Side-chain swaps in a minibinder against restriction endonuclease subunit R

The target is restriction endonuclease subunit R from Cytophagales, or possibly one domain of it.

Target sequence: MDQLSLPAYSHKLKYSEGKTFILDQVRRKYVLLTPEEWVRQHIIFLLNEHLQYPLTLMSVERGTKYNSLQKRTDLRVYSTEGFPLLLVECKAPYVPITEATIRQVAVYNQTIAAPYLMVTNGREHYCWHVQRETGQITPIPVLPSFFEI

Starting minibinder, the first template: GRSFEEIKKLMKELYQEQYDYMSKDPDKDEKDLKKLEEEYLKFIKLLEDVKDGKNKEFSLEEVLIEFIFFLSDFENKFMLEVHIKKQEREKQ

Folding the sequences together gives this model.
């Protein structure tokens, strides 16, 4: 797997029939290890261990009704009251983060209304605050910790 | 929600941004650019069918979101192909 610019952690791997699986910290089960999943699990660790977001408030969302051939997973964090707090878009390390990437995530977030966005490929990390009334995004250098929200 | 015209404009802008980005890559496959355009036109047709009442499975906003998911997945596949070509070249 590619080296990331994220904190290393004691990930748990499982090998079966020529495939590698990684323990998904949110869903508490082994999932196929892909470059994107490698990034996602490192972000989950960062959010939990360094920024104090509880794992139990994280969710990994899947799929689309229209395109059954397309499987997409996003990482969300919710408040204890069930409101979205953070939307994270994880990309494989070889996928550059572009203006188009950011705009697509921002448009998608208009349906979720999370006040914080993060887009990452595990080597580049970008964060924004989202204006509630307009959906307008403003870059921020780091995400707030859970206690700062 | 947004009007049909606003969504159509946004879909065109998102498509054009991704097309332009992909077209600048020295390892691009021209077939991928053509496929991207073909799928964009299918999504525009879907949007028109929703507007005209010919499709009742989606709202206008749902078409936009499905298009965004398509663009994201398409970029992932494109970049994997580019990544593989780049890795093979660096081994030579």
């Amino acid at each position: 797997m590619d080296q990331l610019s994220l904190p290393a952690y004691s990930h748990k791997l499982k090998y079966s029939e020529g495939k590698t699986f990684i323990l998904d910290q949110v869903r508490r089960k082994y999932v196929l290890l892909t470059p994107e999943e490698w990034v996602r699990q490192h972000i989950i660790f960062l959010l939990n261990e360094h920024l104090q977001y509880p794992l139990t408030l994280m969710s990994v969302e899947r799929g689309t009704k229209y395109n059954s051939l397309q499987k997409r997973t996003d990482l969300r964090v919710y408040s204890t009251e069930g409101f979205p707090l953070l939307l994270v878009e994880c990309k494989a390390p070889y996928v550059p983060i572009t203006e188009a990437t950011i705009r697509q995530v921002a448009v998608y977030n208009q349906t979720i209304a999370a006040p914080y966005l993060m887009v990452t490929n595990g080597r580049e990390h970008y964060c924004w605050h989202v204006q509630r009334e307009t959906g307008q995004i403003t870059p921020i250098p780091v995400l707030p910790s859970f206690f700062e929200i | 929600g947004r009007s049909f015209e606003e969504i159509k404009k946004l879909m065109k802008e998102l498509y054009q941004e991704q097309y332009d980005y992909m077209s600048k890559d020295p390892d691009k496959d021209e077939k991928d650019l053509k496929k991207l355009e073909e799928e964009y036109l299918k999504f525009i047709k879907l949007l028109e069918d929703v507007k005209d009442g010919k499709n009742k499975e989606f709202s206008l906003e749902e078409v936009l979101i499905e298009f965004i998911f398509f663009l994201s997945d398409f970029e992932n596949k494109f970049m994997l192909e580019v990544h593989i070509k780049k890795q093979e070249r660096e081994k030579q």

All structures and outcomes here are computed, so each verdict rests on a prediction and none on a measurement.

Variant 1. The swap is glutamine 18 to serine, in the binder's first helix, where the glutamine hydrogen-bonds to target Gln104. It is predicted to be tolerated, and the template stays. Ser18 only grazes Gln104, and several contacts elsewhere drop out. Binder Glu75 gains a hydrogen bond to Gln104, which may compensate.

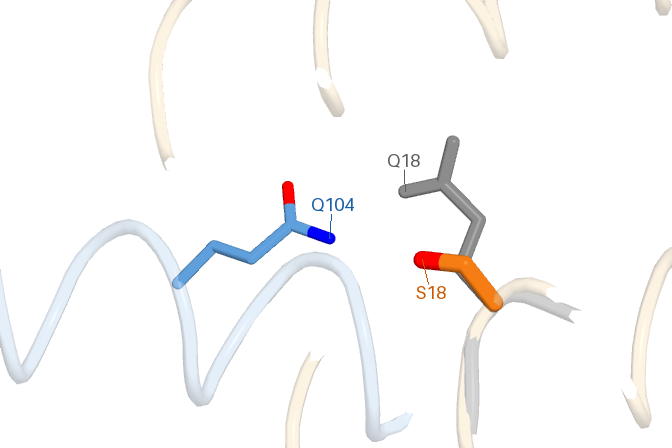
Glutamine 18 to serine beside target Gln104, with the old side chain gray, the new one orange and the target blue. In every panel, a dashed line is a polar contact in that particular model; only those that persist from model to model count as bonds in the text.

Variant 2. Leucine 64 to alanine alters a third-helix residue that rests against target Val107. The predicted effect is strongly negative, so leucine stays. Ala64 has no lasting contact with the target, although binder Ile65 now meets Val107. A methyl group probably covers this hydrophobic spot too poorly, even with a neighbor's help.

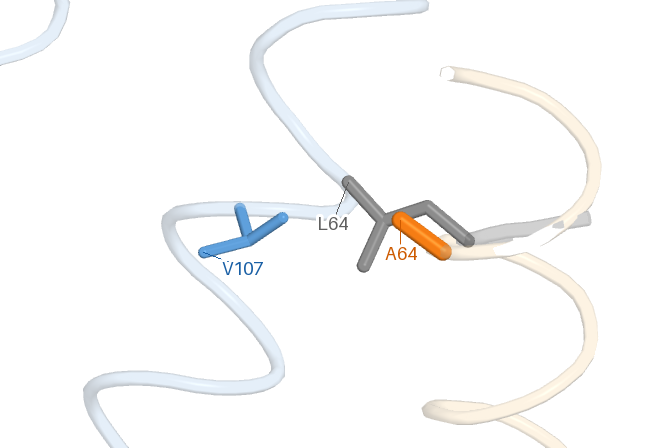
Leucine 64 to alanine, with target Val107.

Variant 3. Late in the third helix, histidine 83 to aspartate replaces a ring lying against target Tyr94. This variant is less likely to bind, by the model, and is dropped. Asp83 still touches Tyr94, so the contacts alone do not explain the result. A small carboxylate may be a poorer partner for an aromatic ring.

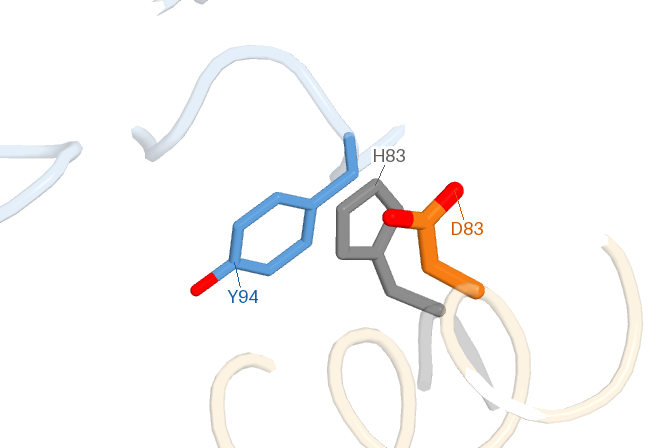
Histidine 83 to aspartate, with target Tyr94.

Variant 4. Leucine 80 to phenylalanine changes another residue touching target Tyr94, one helical turn earlier. The predicted effect is neutral, and leucine is retained. Phe80 keeps the same partner, suggesting that a larger hydrophobic group fits but adds little.

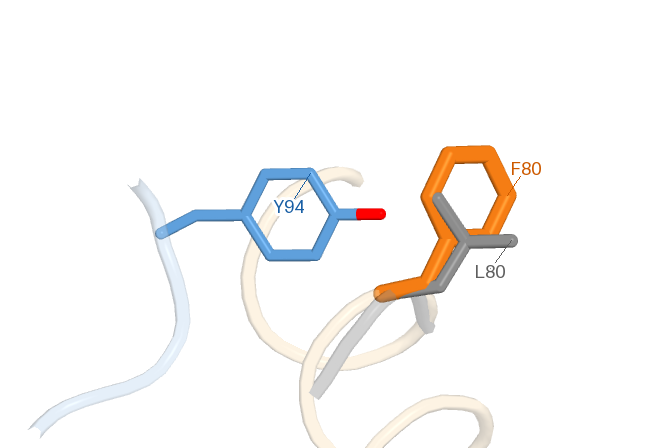
Leucine 80 to phenylalanine, with target Tyr94.

Variant 5. The swap is methionine 79 to leucine, in the third helix, where methionine lies across target Tyr94, Val95 and Pro96. The variant is predicted to bind more weakly and is set aside. Leu79 reaches only Val95. Binder Tyr21 also loses target Pro96, and binder Glu75 loses Val95, though new hydrogen bonds form nearby. The shorter, branched side chain may fit this target loop less well.

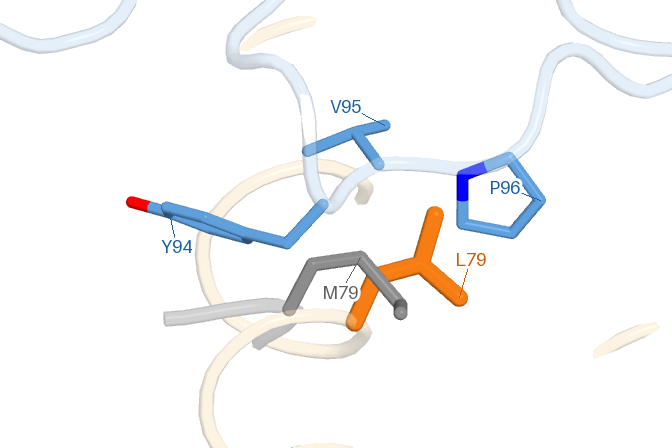
Methionine 79 to leucine, with target Tyr94, Val95 and Pro96.

Variant 6. Glutamate 66 to aspartate shortens a third-helix side chain that touches target Thr64 and Tyr66 and hydrogen-bonds to Thr64 and the backbone of target Lys65. The swap is predicted to be damaging and is not kept. Of those contacts, Asp66 holds only the hydrogen bond to Thr64. Since the charge is the same, lost reach is the likely cause.

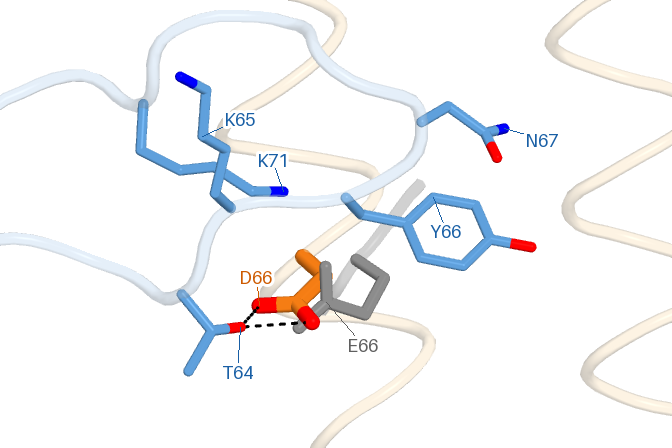
Glutamate 66 to aspartate, with target Thr64, Lys65, Tyr66, Asn67 and Lys71.

Variant 7. Methionine 79 to tryptophan puts a large ring where methionine meets target Tyr94, Val95 and Pro96. The predicted effect is positive, and this variant becomes the template. Trp79 lies against Val95 and Pro96, without the Tyr94 contact. The broad indole plausibly fits these two nonpolar residues better, as aromatic faces often pair well with proline.

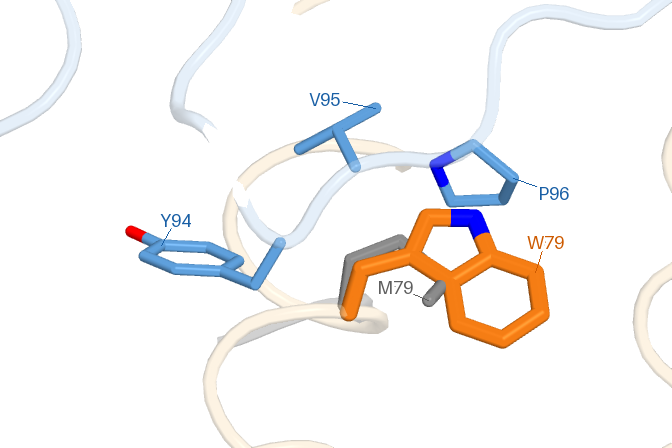
Methionine 79 to tryptophan, with target Tyr94, Val95 and Pro96.

Variant 8. Tryptophan 79 to isoleucine exchanges the ring on target Val95 and Pro96 for a branched aliphatic group. By the model, the variant is far less likely to bind, so Trp79 stays. Ile79 touches both residues and target Tyr94 too. However, binder Glu75 loses its salt bridge to target Lys91, and binder Tyr21 and Leu71 part from target Pro96 and Gln104, respectively. As with leucine, a compact branched shape may seat the surrounding interface poorly.

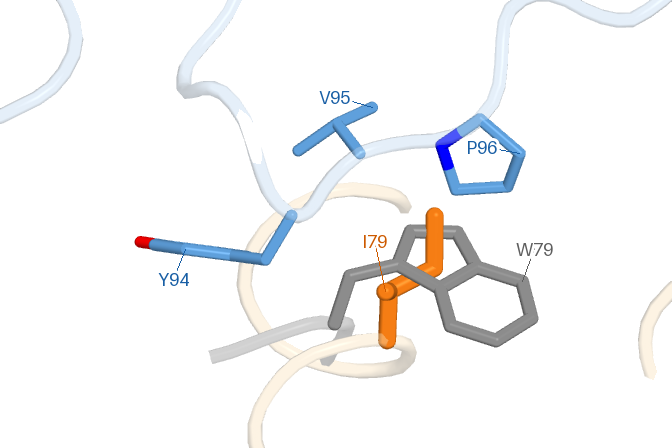
Tryptophan 79 to isoleucine, with target Tyr94, Val95 and Pro96.

Variant 9. In a binder loop, phenylalanine 58 to tyrosine adds a hydroxyl to a ring that leans on target Tyr66. Predicted binding is about the same, and the template is unchanged. Tyr58 preserves the contact, and its hydroxyl appears to find no useful partner.

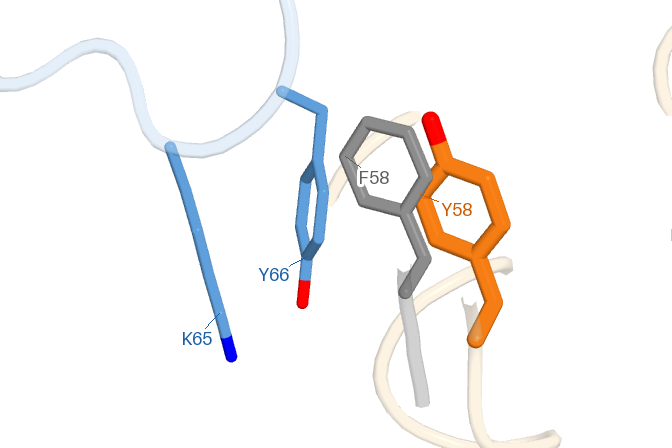
Phenylalanine 58 to tyrosine, with target Lys65 and Tyr66.

Variant 10. Leucine 71 to isoleucine moves the branch point of a third-helix side chain touching target Gln104. The swap is predicted to be tolerated but is not carried forward. Ile71 still meets Gln104, and binder Gln18 gains a hydrogen bond to it relative to the template. Either isomer seems to supply enough surface.

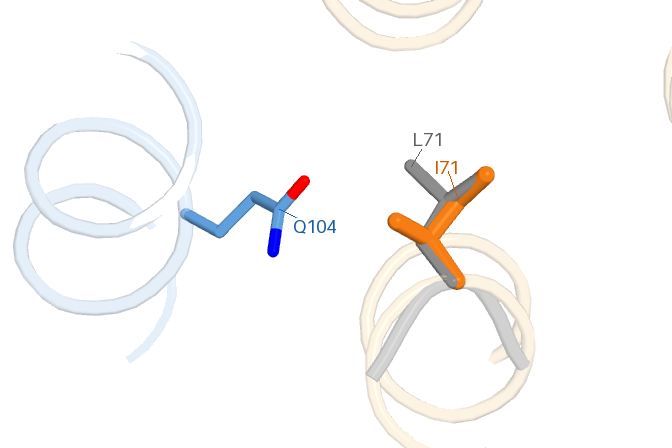
Leucine 71 to isoleucine, with target Gln104.

Variant 11. The swap is arginine 2 to alanine, in the binder's opening loop, where arginine hydrogen-bonds to target Gln110. The model finds the variant about as likely to bind, and Arg2 stays. Ala2 makes no persistent target contact. A hydrogen bond from a chain end probably contributes little, given its mobility and competition from water.

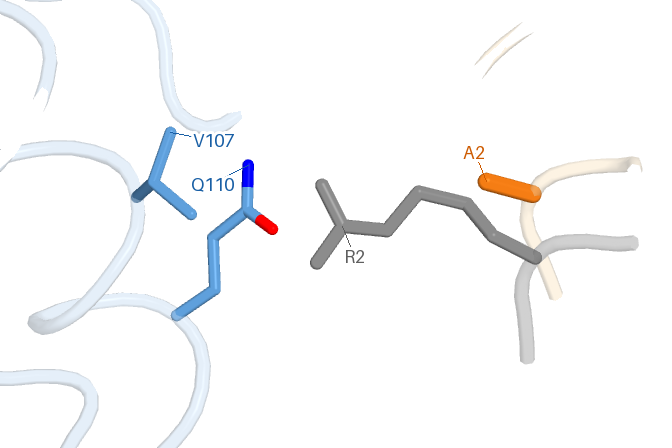
Arginine 2 to alanine, with target Val107 and Gln110.

Variant 12. Asparagine 76 to aspartate places a charge on a third-helix residue that only brushes target Glu36, Lys91, Tyr94 and Val95. The variant is predicted to bind more tightly and becomes the template, with Trp79 retained. Asp76 forms a salt bridge to Lys91, which seems to outweigh the nearby negative charge of Glu36. Elsewhere, binder Glu17 meets target Ala100 and binder Gln18 hydrogen-bonds to target Gln104, while binder Tyr21 leaves target Pro96.

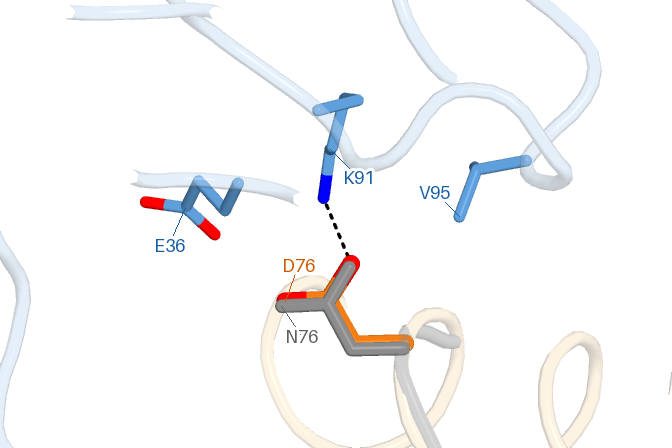
Asparagine 76 to aspartate, with target Glu36, Lys91 and Val95.

Variant 13. Histidine 83 to tyrosine enlarges the ring beside target Tyr94. The predicted effect is neutral, so histidine remains. Tyr83 keeps the contact, and binder Ser72 adds a backbone hydrogen bond to target Lys91. Together with the aspartate result, this suggests that either ring suits the position better than a small acid.

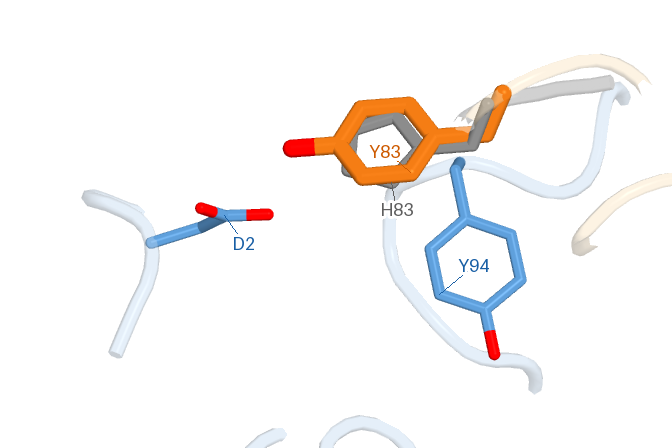
Histidine 83 to tyrosine, with target Asp2 and Tyr94.

Variant 14. In the first helix, glutamate 13 to tryptophan replaces a residue that lies along target Arg103 and forms a salt bridge with it. The swap is predicted to be tolerated, and the template stands. Trp13 rests on Arg103 without the charge pair, and binder Ile68 gains contact with target Tyr108. Either the new packing compensates or the salt bridge matters little.

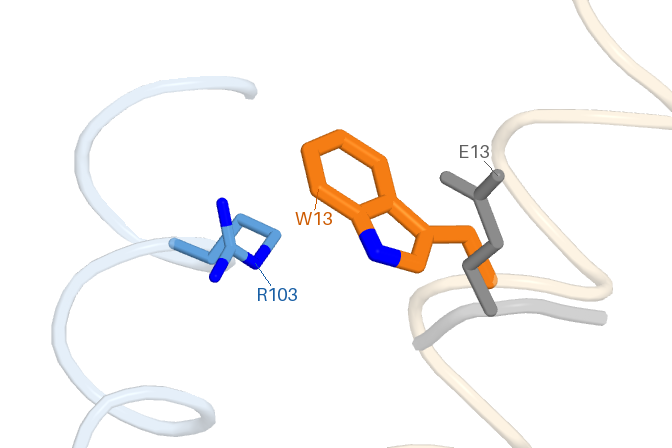
Glutamate 13 to tryptophan, with target Arg103.

Variant 15. Glutamate 13 to glutamine neutralizes the same partner of target Arg103 while keeping its size. Modelled binding hardly changes, and the swap is not adopted. Gln13 only skims Arg103. The salt bridge therefore looks dispensable, perhaps because binder Glu17 also pairs with that arginine.

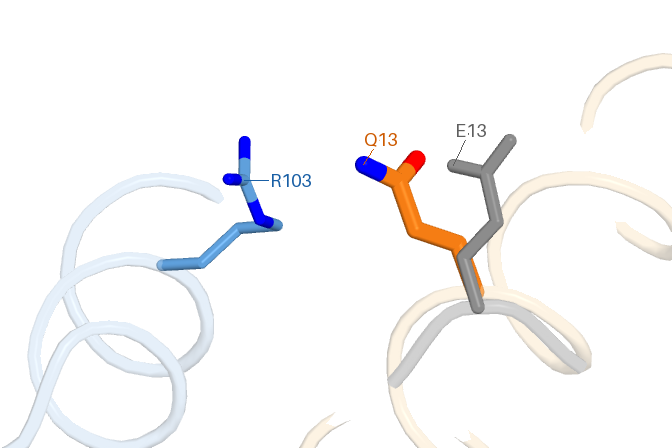
Glutamate 13 to glutamine, with target Arg103.

Variant 16. The swap is leucine 80 to proline, at a third-helix contact with target Tyr94. Its predicted effect is neutral, and Leu80 stays. Pro80 still touches Tyr94. Binder Glu66 gains contact with target Thr64 and binder Ser72 hydrogen-bonds to target Glu89, while binder Leu64 loses target Val107. Proline usually strains a helix, but here the shifts may balance out.

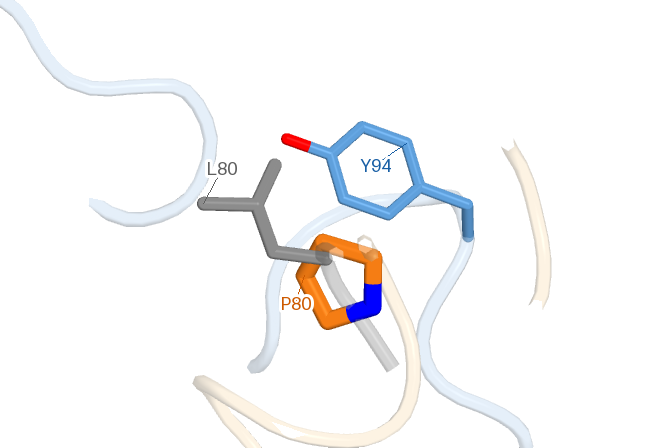
Leucine 80 to proline, with target Tyr94.

Variant 17. Phenylalanine 69 to tyrosine modifies a third-helix ring set among target Thr64, Gln70, Arg72 and Tyr108. The variant is predicted to bind about as tightly, leaving the template as it is. Tyr69 trades Gln70 for target Gly63 and hydrogen-bonds to the Gly63 backbone and to Tyr108, while binder Ile68 loses target Gln104. The new bonds may only repay the cost of taking the hydroxyl out of water.

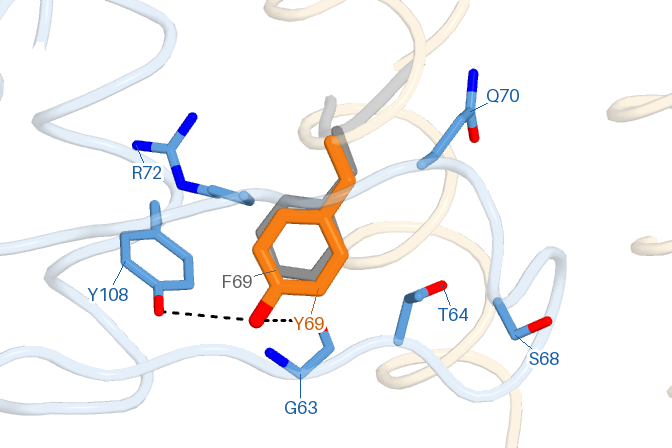
Phenylalanine 69 to tyrosine, with target Gly63, Thr64, Gln70, Arg72 and Tyr108.

Variant 18. Phenylalanine 69 to glycine removes the side chain that meets target Thr64, Gln70, Arg72 and Tyr108. The swap is predicted to be tolerated but is not kept. Gly69 has just a glancing contact with Arg72. The contacts do not explain why losing so much packing makes so little difference.

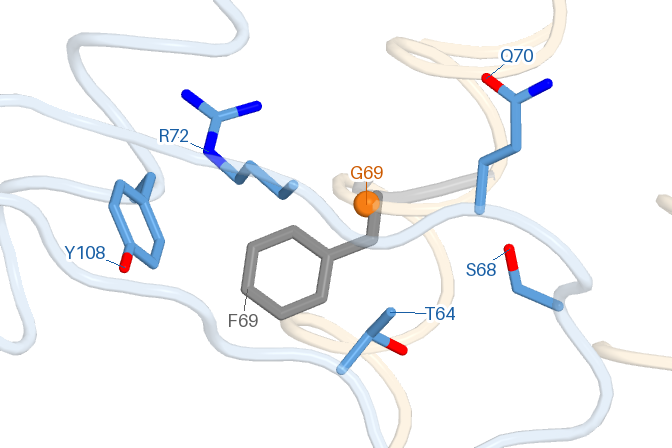
Phenylalanine 69 to glycine, with target Thr64, Gln70, Arg72 and Tyr108.

The best design overall is variant 12, which carries methionine 79 to tryptophan and asparagine 76 to aspartate. By the model, it is far more likely to bind than the starting design, and its interface is predicted with confidence.

Final sequence: GRSFEEIKKLMKELYQEQYDYMSKDPDKDEKDLKKLEEEYLKFIKLLEDVKDGKNKEFSLEEVLIEFIFFLSDFEDKFWLEVHIKKQEREKQ

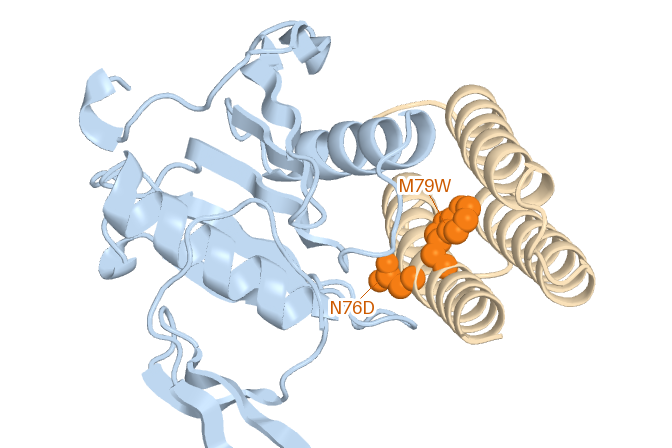
The final complex, with the target pale blue, the binder pale orange and the side chains that differ from the start as orange spheres.

Against this target, the predictions favor an interface carried by the binder's third helix. They call for tryptophan at position 79 against target Val95 and Pro96, and aspartate at 76 to pair with target Lys91. They also favor leucine's hydrophobic bulk at 64 beside target Val107, glutamate's reach at 66 toward the target's Thr64 loop, and a ring such as histidine or tyrosine at 83 against target Tyr94.

Binder positions 2, 13, 18, 58, 69, 71 and 80 accept the single swaps tried without predicted gain, so more contacts need not mean a better design. The choices to avoid, by the model, are above all alanine at 64 and isoleucine at 79, followed by leucine at 79 and aspartate at 66 or 83.